The site on this RNA-binding protein from Caldimicrobium posed a mixed chemical problem: an antibody Fv had to cover hydrophobic side chains, accommodate acidic and basic groups beside them, and find partners for exposed backbone. All structures here were predicted, and every outcome came from scoring those models rather than from measurement.

Target sequence: MCQAKIWVRVKGEEREVARDITQLEVKGDSLLLKTFFEAPKEIKGRIKEIDFLKGKVIIEADEFPQ

Starting Fv: VH: QVQLQESGPGLVKPSETLSLTCTVSGGSISSVFSQWGWIRQPPGKGLEWIGSISHNGRADYNPSLKSRVTISVDTSKNQFSLKMNSMTAADTAVYYCARASIPIDKKGVIQLIFYFDYWGQGTLVTVSS VL: QSALTQPPSVSGAPGQRVAISCTGSSANIGFSNYVHWYQQLPRTAPKLLIYGNNKRASGVPDRFSGSQSGTSASLVITGLQPEDEADYFCQSIDDSLDALVFGTGTKVTVL

Modelled complex:
């Protein structure tokens, strides 16, 4: 049921900022996150690591999203 | 073309440690969109995932093997390795290294799925006294 | 007790249709748990055939197709050819084991 979980890392601190992400689009220094249920969410940052087994994407950024 | 080649001893004594290396050529081991796996197949039997490692050294292991397996990566040599302690006859198998990649289309859309798109030829490891 | 179960063998004459099932559970097939298929010709390494339930890998003929329904997946070969004689394995991620799992394997025999 749970799809991708999106974590943002800022200066070594990580926070989960989205889950149930079915599609992720890379747009330069931003990422567009899509679910089945909600409007797309944009996060500034770059993909740093993907945990294939747990479906976890770590985005490195300058600040946490609101 | 990305190619993978396993190297290491074909014969291991019981209770000793297996050490294998996979050399990657025609591409770089450093991609965030790839992982590097070890899979084994006992003769005449099925495939068993041993573990996988990312470019930055974070590894995942099959829980049934985790207590005796270590996978490592050496990006300067474009290689990754398998160590498996306490070998027994049940560990006799062909050992494969393989690449897993995440598909990304021309628009940058990523599907978060985990499959192996390139495989080495495999190396038989026999555990015998 | 494998997480993904396949029939040990199936057979068909050239030109016929064969289907290979991959039976799992809600922990490993369906919703976000995609099924992939590999072909292993005799004495060779496995080769990716189908990924993401139903997408053919590069160079795979369209007589190979994949599908998923509920907690099961299926690989179908239509117009069976002698060169299709091989072992076939499904693969997914099992969320309860936190592991990548392969099916038990199916030998396809061309009569």
């Amino acid at each position: 049921m749970c799809q991708a979980k999106i974590w943002v890392r800022v200066k070594g601190e990580e926070r989960e900022v989205a889950r149930d992400i079915t599609q992720l689009e890379v747009k330069g220094d931003s990422l567009l996150l899509k679910t089945f249920f909600e409007a797309p969410k944009e996060i500034k940052g770059r993909i740093k690591e993907i945990d294939f087994l747990k479906g976890k994407v770590i985005i490195e950024a300058d600040e946490f999203p609101q | 073309q990305v190619q993978l080649q396993e190297s290491g001893p074909g014969l291991v004594k019981p209770s000793e440690t297996l050490s294998l290396t996979c050399t990657v050529s025609g591409g770089s081991i450093s991609s965030v969109f790839s992982q590097w796996g070890w899979i084994r197949q006992p003769p005449g039997k099925g495939l068993e995932w041993i573990g996988s490692i990312s470019h930055n050294g974070r590894a995942d292991y099959n829980p049934s093997l985790k207590s005796r397996v270590t996978i490592s990566v050496d990006t300067s040599k474009n290689q990754f390795s398998l160590k498996m302690n306490s070998m027994t006859a049940a560990d006799t198998a062909v050992y494969y290294c393989a690449r897993a990649s995440i598909p990304i289309d021309k628009k940058g859309v990523i599907q978060l799925i985990f499959y192996f798109d390139y495989w080495g030829q495999g190396t038989l490891v026999t555990v015998s006294s | 007790q494998s997480a993904l179960t396949q029939p040990p063998s199936v057979s068909g004459a050239p030109g016929q249709r064969v289907a290979i099932s991959c039976t799992g559970s809600s922990a490993n097939i369906g919703f976000s748990n995609y099924v992939h298929w590999y072909q292993q010709l005799p004495r060779t390494a496995p080769k990716l055939l189908i990924y993401g339930n139903n997408k053919r890998a590069s160079g795979v003929p369209d007589r190979f197709s994949g599908s998923q329904s509920g907690t099961s997946a299926s690989l179908v070969i239509t117009g069976l050819q002698p060169e299709d004689e091989a072992d076939y394995f499904c693969q997914s991620i099992d969320d309860s084991l936190d592991a990548l799992v392969f099916g038990t394997g199916t030998k396809v025999t061309v009569l």

Numbering is sequential along each chain, not by an antibody scheme. Binder residues are marked heavy or light, and all others belong to the target. In the starting model, heavy CDR-H3 ran along the strand carrying Leu24 and Val26, while several loops surrounded the stretch from Lys48 to Lys54.

## Mutant 1: heavy F33N and L112S

Heavy Phe33 in CDR-H1 rested against Ile50, and heavy Leu112 in CDR-H3 against Ala4 and Val57. Swapping both for small polar residues was strongly disfavored by the calculation. No reliable binding arrangement emerged. Lost hydrophobic contact was a likely cause, though the two swaps could not be separated.

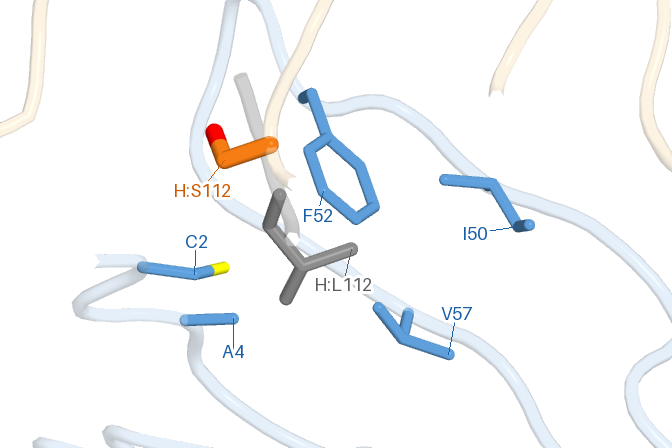
Heavy L112S is shown near Ala4, Ile50 and Val57, with the old side chain gray, the new one orange and target residues blue. The close-ups each come from a single predicted structure, whose polar contacts are dashed; the description keeps to bonds found in a majority of the models.

## Mutant 2: heavy S34T and L112M, light F31I

Heavy Ser34 grazed Phe52, heavy Leu112 contacted Ala4 and Val57, and light Phe31 in CDR-L1 lay against Gln3. The mutant was level with the start by the score. Heavy Thr34 remained marginal, heavy Met112 reached Ile50, Gly55 and Val57, and light Ile31 made a backbone hydrogen bond with Met1. Each swap preserved its residue's polar or nonpolar character, which may explain the tolerance.

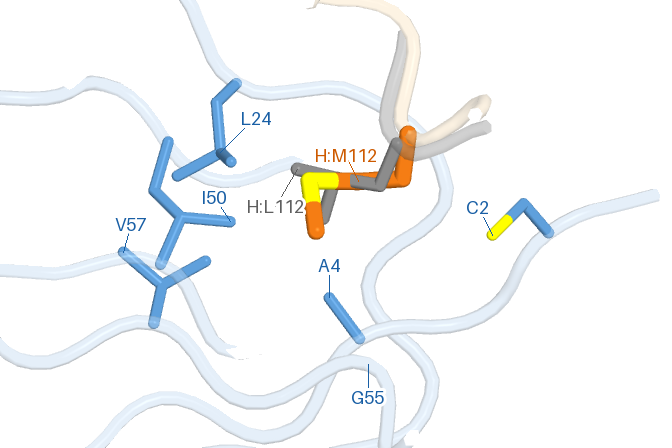
Heavy L112M is shown with Ala4, Ile50, Gly55 and Val57.

## Mutant 3: heavy V32E and I102V

Heavy Val32 touched Lys48, while heavy Ile102 in CDR-H3 covered Ile50 and Phe52. The calculation had no preference between mutant and start. Heavy Glu32 lay against Ile47 and Lys48 without forming a salt bridge, and heavy Val102 kept both hydrophobic partners. A new hydrogen bond from heavy Ser54 to Glu49 brought no net gain.

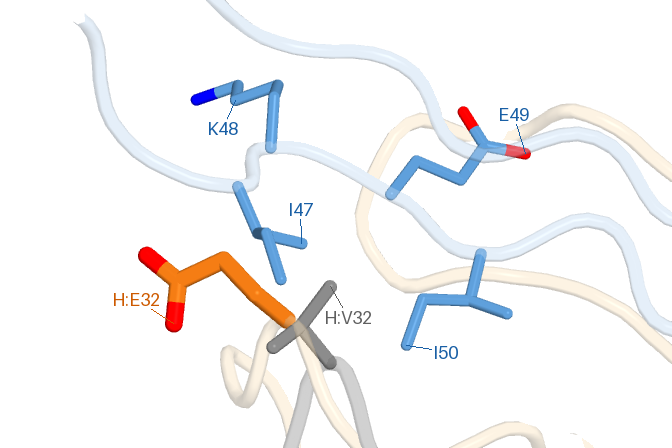
Heavy V32E is shown beside Ile47 and Lys48.

## Mutant 4: light D98T and L100Y

In CDR-L3, light Asp98 formed a salt bridge with Lys54, and light Leu100 only brushed Leu53. The double swap was superior by the score and became the best design so far. Light Thr98 contacted Leu53 and Lys54, while light Tyr100 and the framework residue heavy Trp49 both settled against Leu53. Fuller burial of this helical leucine plausibly accounted for the gain.

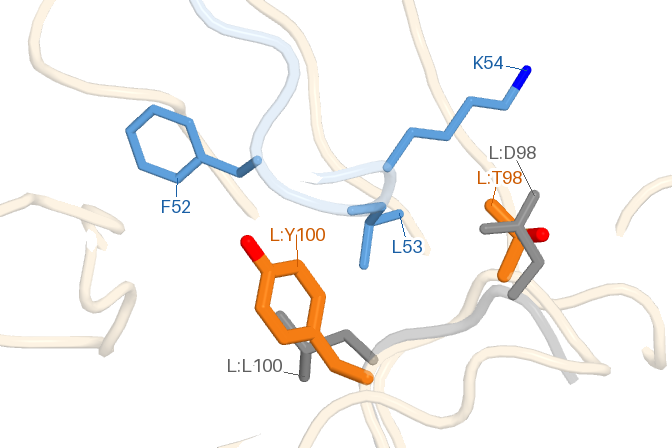
Light D98T and L100Y are shown with Phe52, Leu53 and Lys54.

## Mutant 5: light G30V, Y34R and Y100T

Light Gly30 had no stable target contact, light Tyr34 touched Cys2, and light Tyr100 covered Leu53. The calculation disfavored this mutant relative to mutant 4. Neither light Val30 nor light Arg34 engaged the target consistently, and light Thr100 scarcely reached Leu53. Removing either aromatic ring could have contributed.

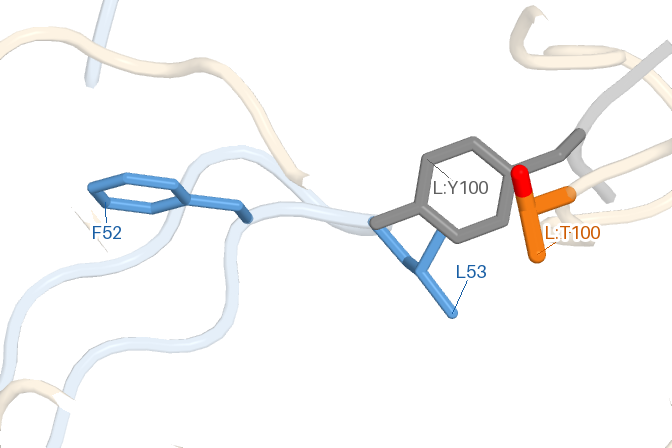
Light Y100T is shown near Phe52 and Leu53.

## Mutant 6: heavy L112D

In the best design so far, heavy Leu112 sat among Ala4, Ile21, Thr22 and Leu24, with a backbone hydrogen bond to Thr22. Aspartate proved inferior by the score. It left these partners for Met1 and a hydrogen bond to the Cys2 backbone. The largely nonpolar patch probably could not compensate for stripping water from a carboxylate.

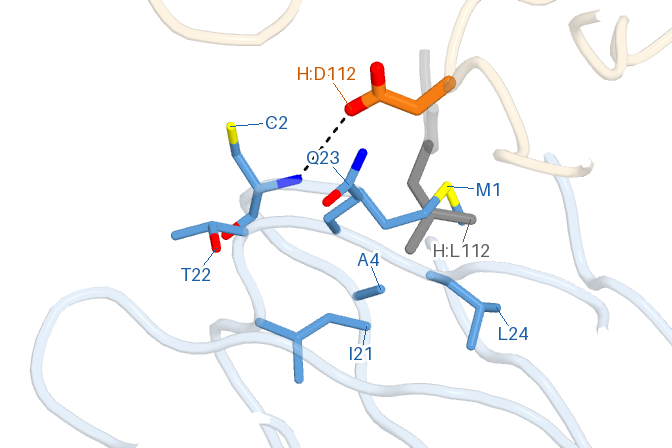
Heavy L112D is shown with Met1, Cys2, Ala4, Ile21, Thr22 and Leu24.

## Mutant 7: light Y34L

Light Tyr34 contacted Cys2 at the target's N-terminus. With leucine there, the score was essentially unchanged. Light Leu34 touched Met1 instead, and light Ser32 gained a backbone hydrogen bond to that residue. The terminal loop seemed able to accept alternative contacts.

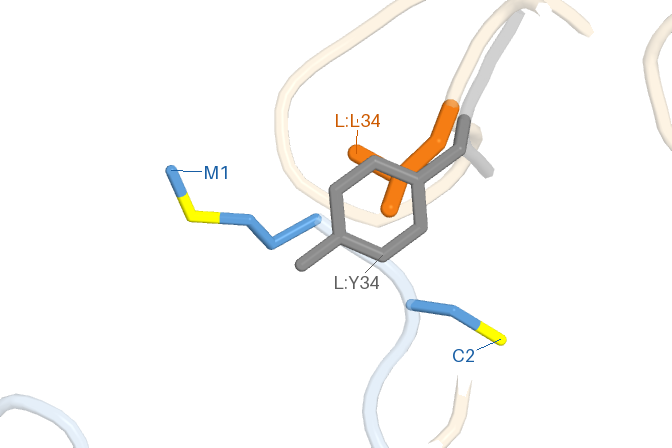
Light Y34L is shown with Met1 and Cys2.

## Mutant 8: heavy I110S and L112A

Heavy Ile110 lay against Leu24 and hydrogen-bonded to it backbone to backbone, while heavy Leu112 occupied the patch around Ala4 and Ile21. Shrinking both was neither favored nor disfavored by the calculation. Heavy Ser110 retained both interactions, whereas heavy Ala112 only skimmed the patch. Main-chain pairing apparently mattered more than bulk along this strand.

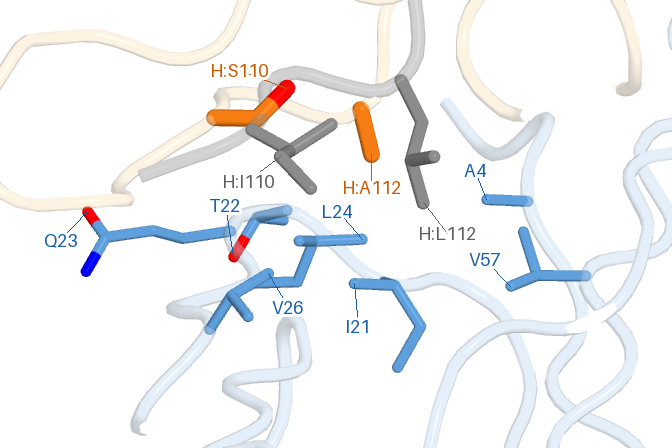
Heavy I110S and L112A are shown with Ala4, Ile21 and Leu24.

## Mutant 9: light F31L

Light Phe31 by now made only glancing contact with Cys2 and Gln3. The leucine mutant scored on a par with mutant 4. Light Leu31 and Ser32 both formed backbone hydrogen bonds with Met1, suggesting again that N-terminal contacts could be exchanged with little effect.

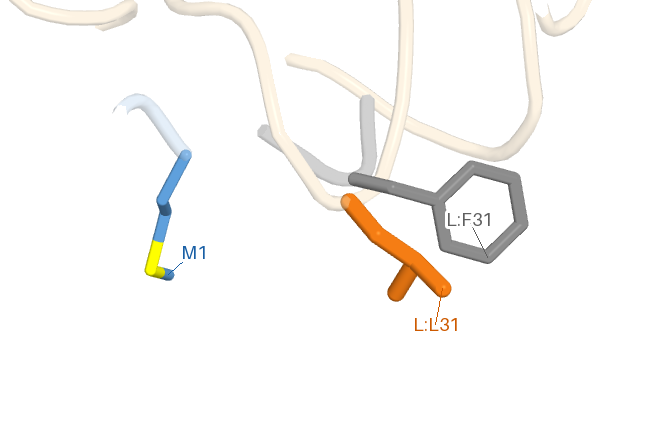
Light F31L is shown beside Met1.

## Mutant 10: light T98D

Light Thr98 touched Leu53 and Lys54, and this swap restored the original aspartate. The calculation was indifferent. Light Asp98 recovered the Lys54 salt bridge but gave up Leu53. Since reversal cost nothing evident, light L100Y was probably the main source of the gain in mutant 4.

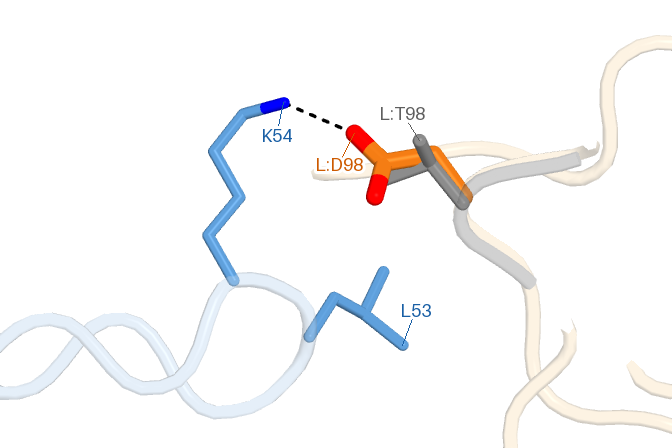
Light T98D is shown with Leu53 and Lys54.

## Mutant 11: heavy Q35E

Heavy Gln35 in CDR-H1 leaned against Phe52. Glutamate was favored by the calculation, and this mutant replaced mutant 4 as the best design so far. Heavy Glu35 kept the contact and added a hydrogen bond to the Phe52 backbone. Heavy Arg58 also bonded to the Ile50 backbone, and heavy Asp60 formed a salt bridge with Lys54. These links apparently outweighed placing a negative charge near Asp51.

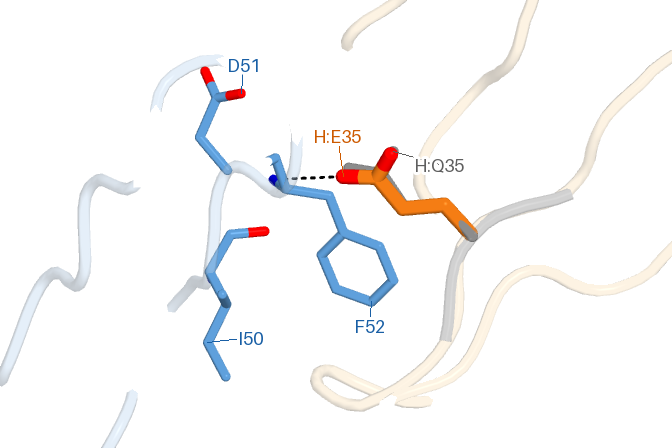
Heavy Q35E is shown with Ile50, Asp51 and Phe52.

## Mutant 12: heavy D60Y and I102P, light S32G

Heavy Asp60 in CDR-H2 touched Leu53 and paired with Lys54, but lay close to the like-charged Asp51. Heavy Ile102 contacted Phe52, and light Ser32 touched Gln3 and bonded to the Cys2 backbone. The mutant was superior to mutant 11 by the score, so all three swaps were carried forward. Heavy Tyr60 hydrogen-bonded to Asp51 and spread across Asp51, Leu53 and Lys54. Heavy Pro102 stayed against Phe52, while light Gly32 kept only faint contacts. Replacing repulsion with a hydrogen bond was a plausible benefit, but no swap was tested alone.

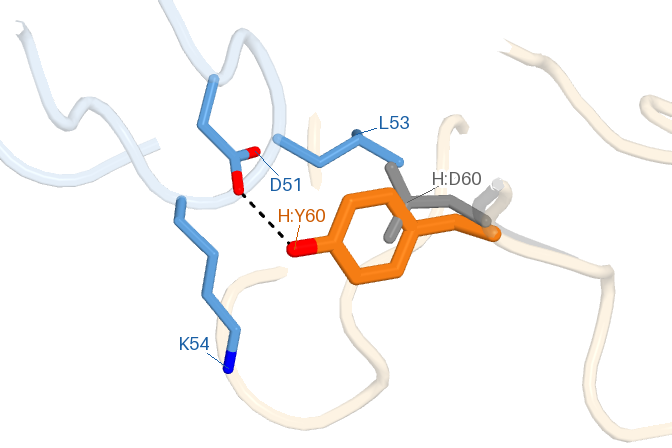
Heavy D60Y is shown with Asp51, Leu53 and Lys54.

## Mutant 13: light G32S, T98D and Y100L

These swaps restored the starting light chain. Light Gly32 had skirted the N-terminus, light Thr98 had touched Leu53 and Lys54, and light Tyr100 had covered Leu53. By the score, the result was inferior to mutant 12. The Cys2 backbone bond and Lys54 salt bridge returned, but light Leu100 hardly met Leu53, heavy Trp49 lost it, and heavy Glu35 lost its Phe52 hydrogen bond. Together with mutant 10, this pointed to the missing tyrosine without proving it responsible.

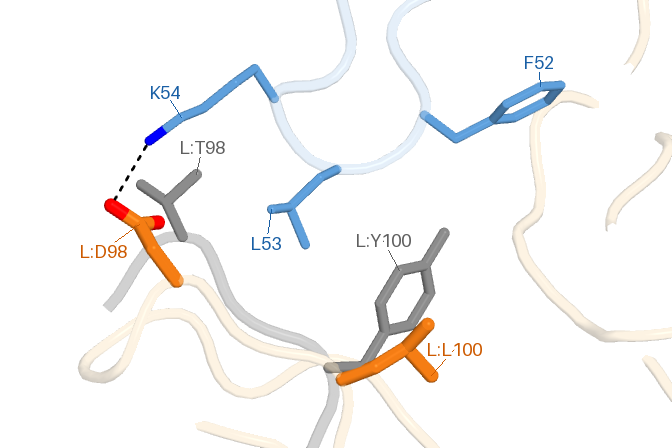
Light T98D and Y100L are shown with Phe52, Leu53 and Lys54.

## Mutant 14: heavy P102S and L112T, light Y100G

Heavy Pro102 contacted Phe52, heavy Leu112 spanned Ala4, Ile21, Thr22, Leu24 and Val57, and light Tyr100 lay against Leu53. The calculation disfavored the combination by a wide margin. The Fv could not be placed with confidence, perhaps because three hydrophobic contacts were weakened at once.

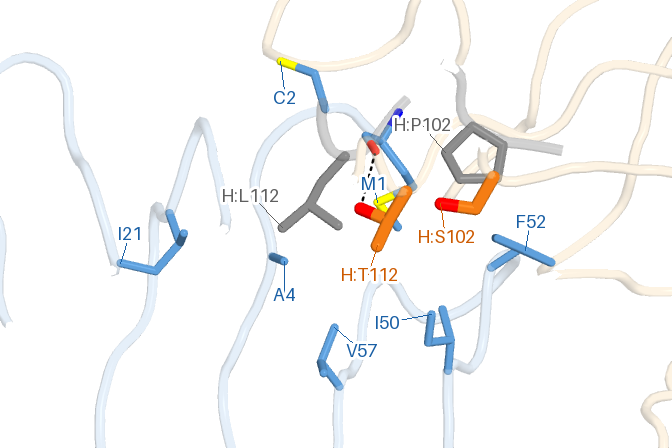
Heavy L112T and P102S are shown with Ala4, Ile21, Phe52 and Val57.

## Mutant 15: heavy I110D and I113M

Heavy Ile110 paired with the Leu24 backbone, whereas heavy Ile113 had no lasting target contact. This mutant was far inferior by the score and yielded no dependable complex. Serine had been tolerated at heavy position 110, so charge was a likelier problem than lost bulk, although an effect of heavy Met113 remained possible.

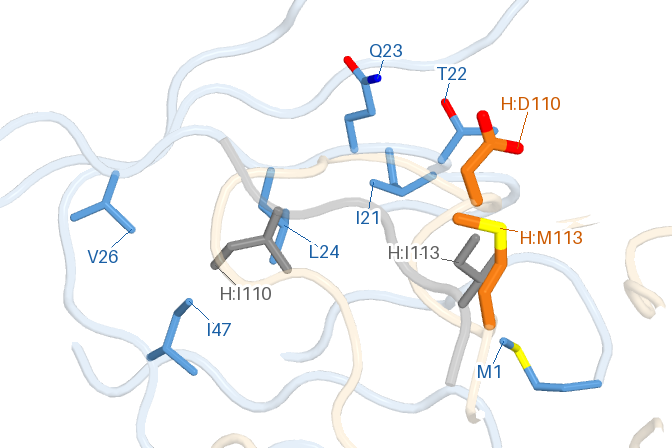
Heavy I110D and I113M are shown near Gln23, Leu24 and Val26, with the mutant overlaid on the earlier design's pose.

## Mutant 16: heavy E35I

Heavy Glu35, near Asp51, touched Phe52 and hydrogen-bonded to its backbone. Isoleucine was sharply disfavored by the calculation. It still touched Phe52 but could not supply the hydrogen bond, and heavy Arg58 lost its bond to the Ile50 backbone. Supporting this polar network evidently mattered more than removing a charge near Asp51.

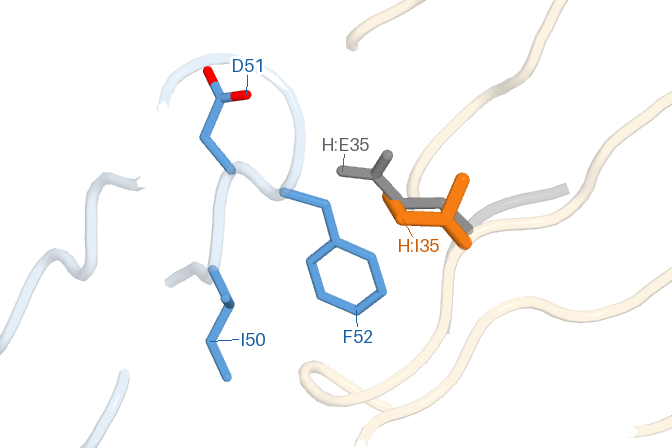
Heavy E35I is shown with Ile50, Asp51 and Phe52.

## Mutant 17: heavy F33M, Y60I and I113F

Heavy Phe33 covered Ile47 and Ile50, heavy Tyr60 engaged Asp51, Leu53 and Lys54, and heavy Ile113 made no consistent contact. The mutant was inferior to the best design so far by the score. Heavy Met33 kept only Ile50 and heavy Ile60 only Leu53, while heavy Phe113 reached Cys2. Lost hydrogen bonds, to Asp51 and from heavy Glu35 to Phe52, may have contributed, though no single swap could be blamed.

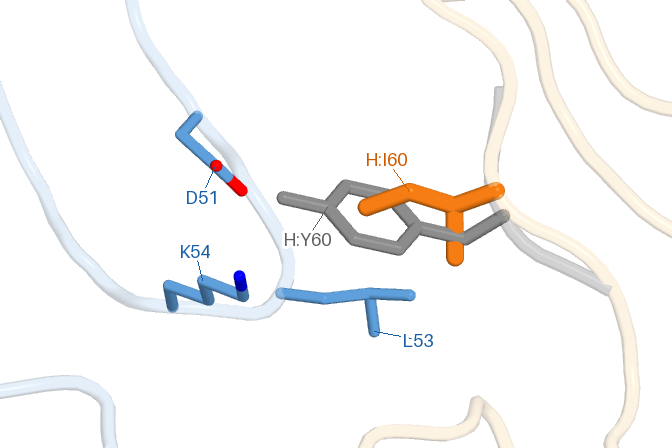
Heavy Y60I is shown with Asp51, Leu53 and Lys54.

## What the predictions favored

Mutant 12 was the best design overall, far superior to the start by the score, with a confidently predicted interface. It carried heavy Q35E, D60Y and I102P, and light S32G, D98T and L100Y.

Final Fv: VH: QVQLQESGPGLVKPSETLSLTCTVSGGSISSVFSEWGWIRQPPGKGLEWIGSISHNGRAYYNPSLKSRVTISVDTSKNQFSLKMNSMTAADTAVYYCARASPPIDKKGVIQLIFYFDYWGQGTLVTVSS VL: QSALTQPPSVSGAPGQRVAISCTGSSANIGFGNYVHWYQQLPRTAPKLLIYGNNKRASGVPDRFSGSQSGTSASLVITGLQPEDEADYFCQSIDDSLTAYVFGTGTKVTVL

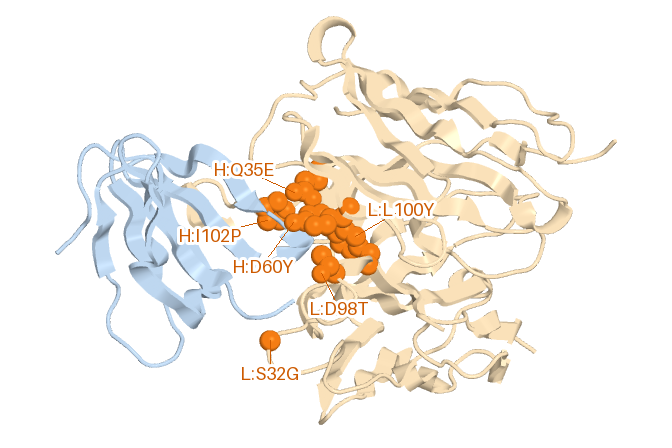
The final complex is shown with the target pale blue, the binder pale orange and side chains that differ from the start as orange spheres.

The predictions favored enclosing Phe52 and Leu53 with hydrophobic surface while satisfying the polar groups around them. Heavy Pro102 and Phe114 covered Phe52, heavy Phe33 covered Ile47 and Ile50, and light Tyr100 joined heavy Trp49 at Leu53. Heavy position 35 called for a backbone hydrogen-bond acceptor, with glutamate the best tried. Heavy Arg58, never varied, paired with Glu49 and Asp51, and heavy Tyr60 offered Asp51 a neutral hydrogen-bond partner.

Along Thr22 to Val26, the models favored CDR-H3 backbone pairing and a nonpolar side chain at heavy position 112, where size was flexible. N-terminal contacts and the Lys54 salt bridge appeared negotiable. The changes to avoid, on these predictions, were a charge at heavy 112 and possibly heavy 110, a purely hydrophobic residue at heavy 35, and probably a smaller side chain in place of light Tyr100.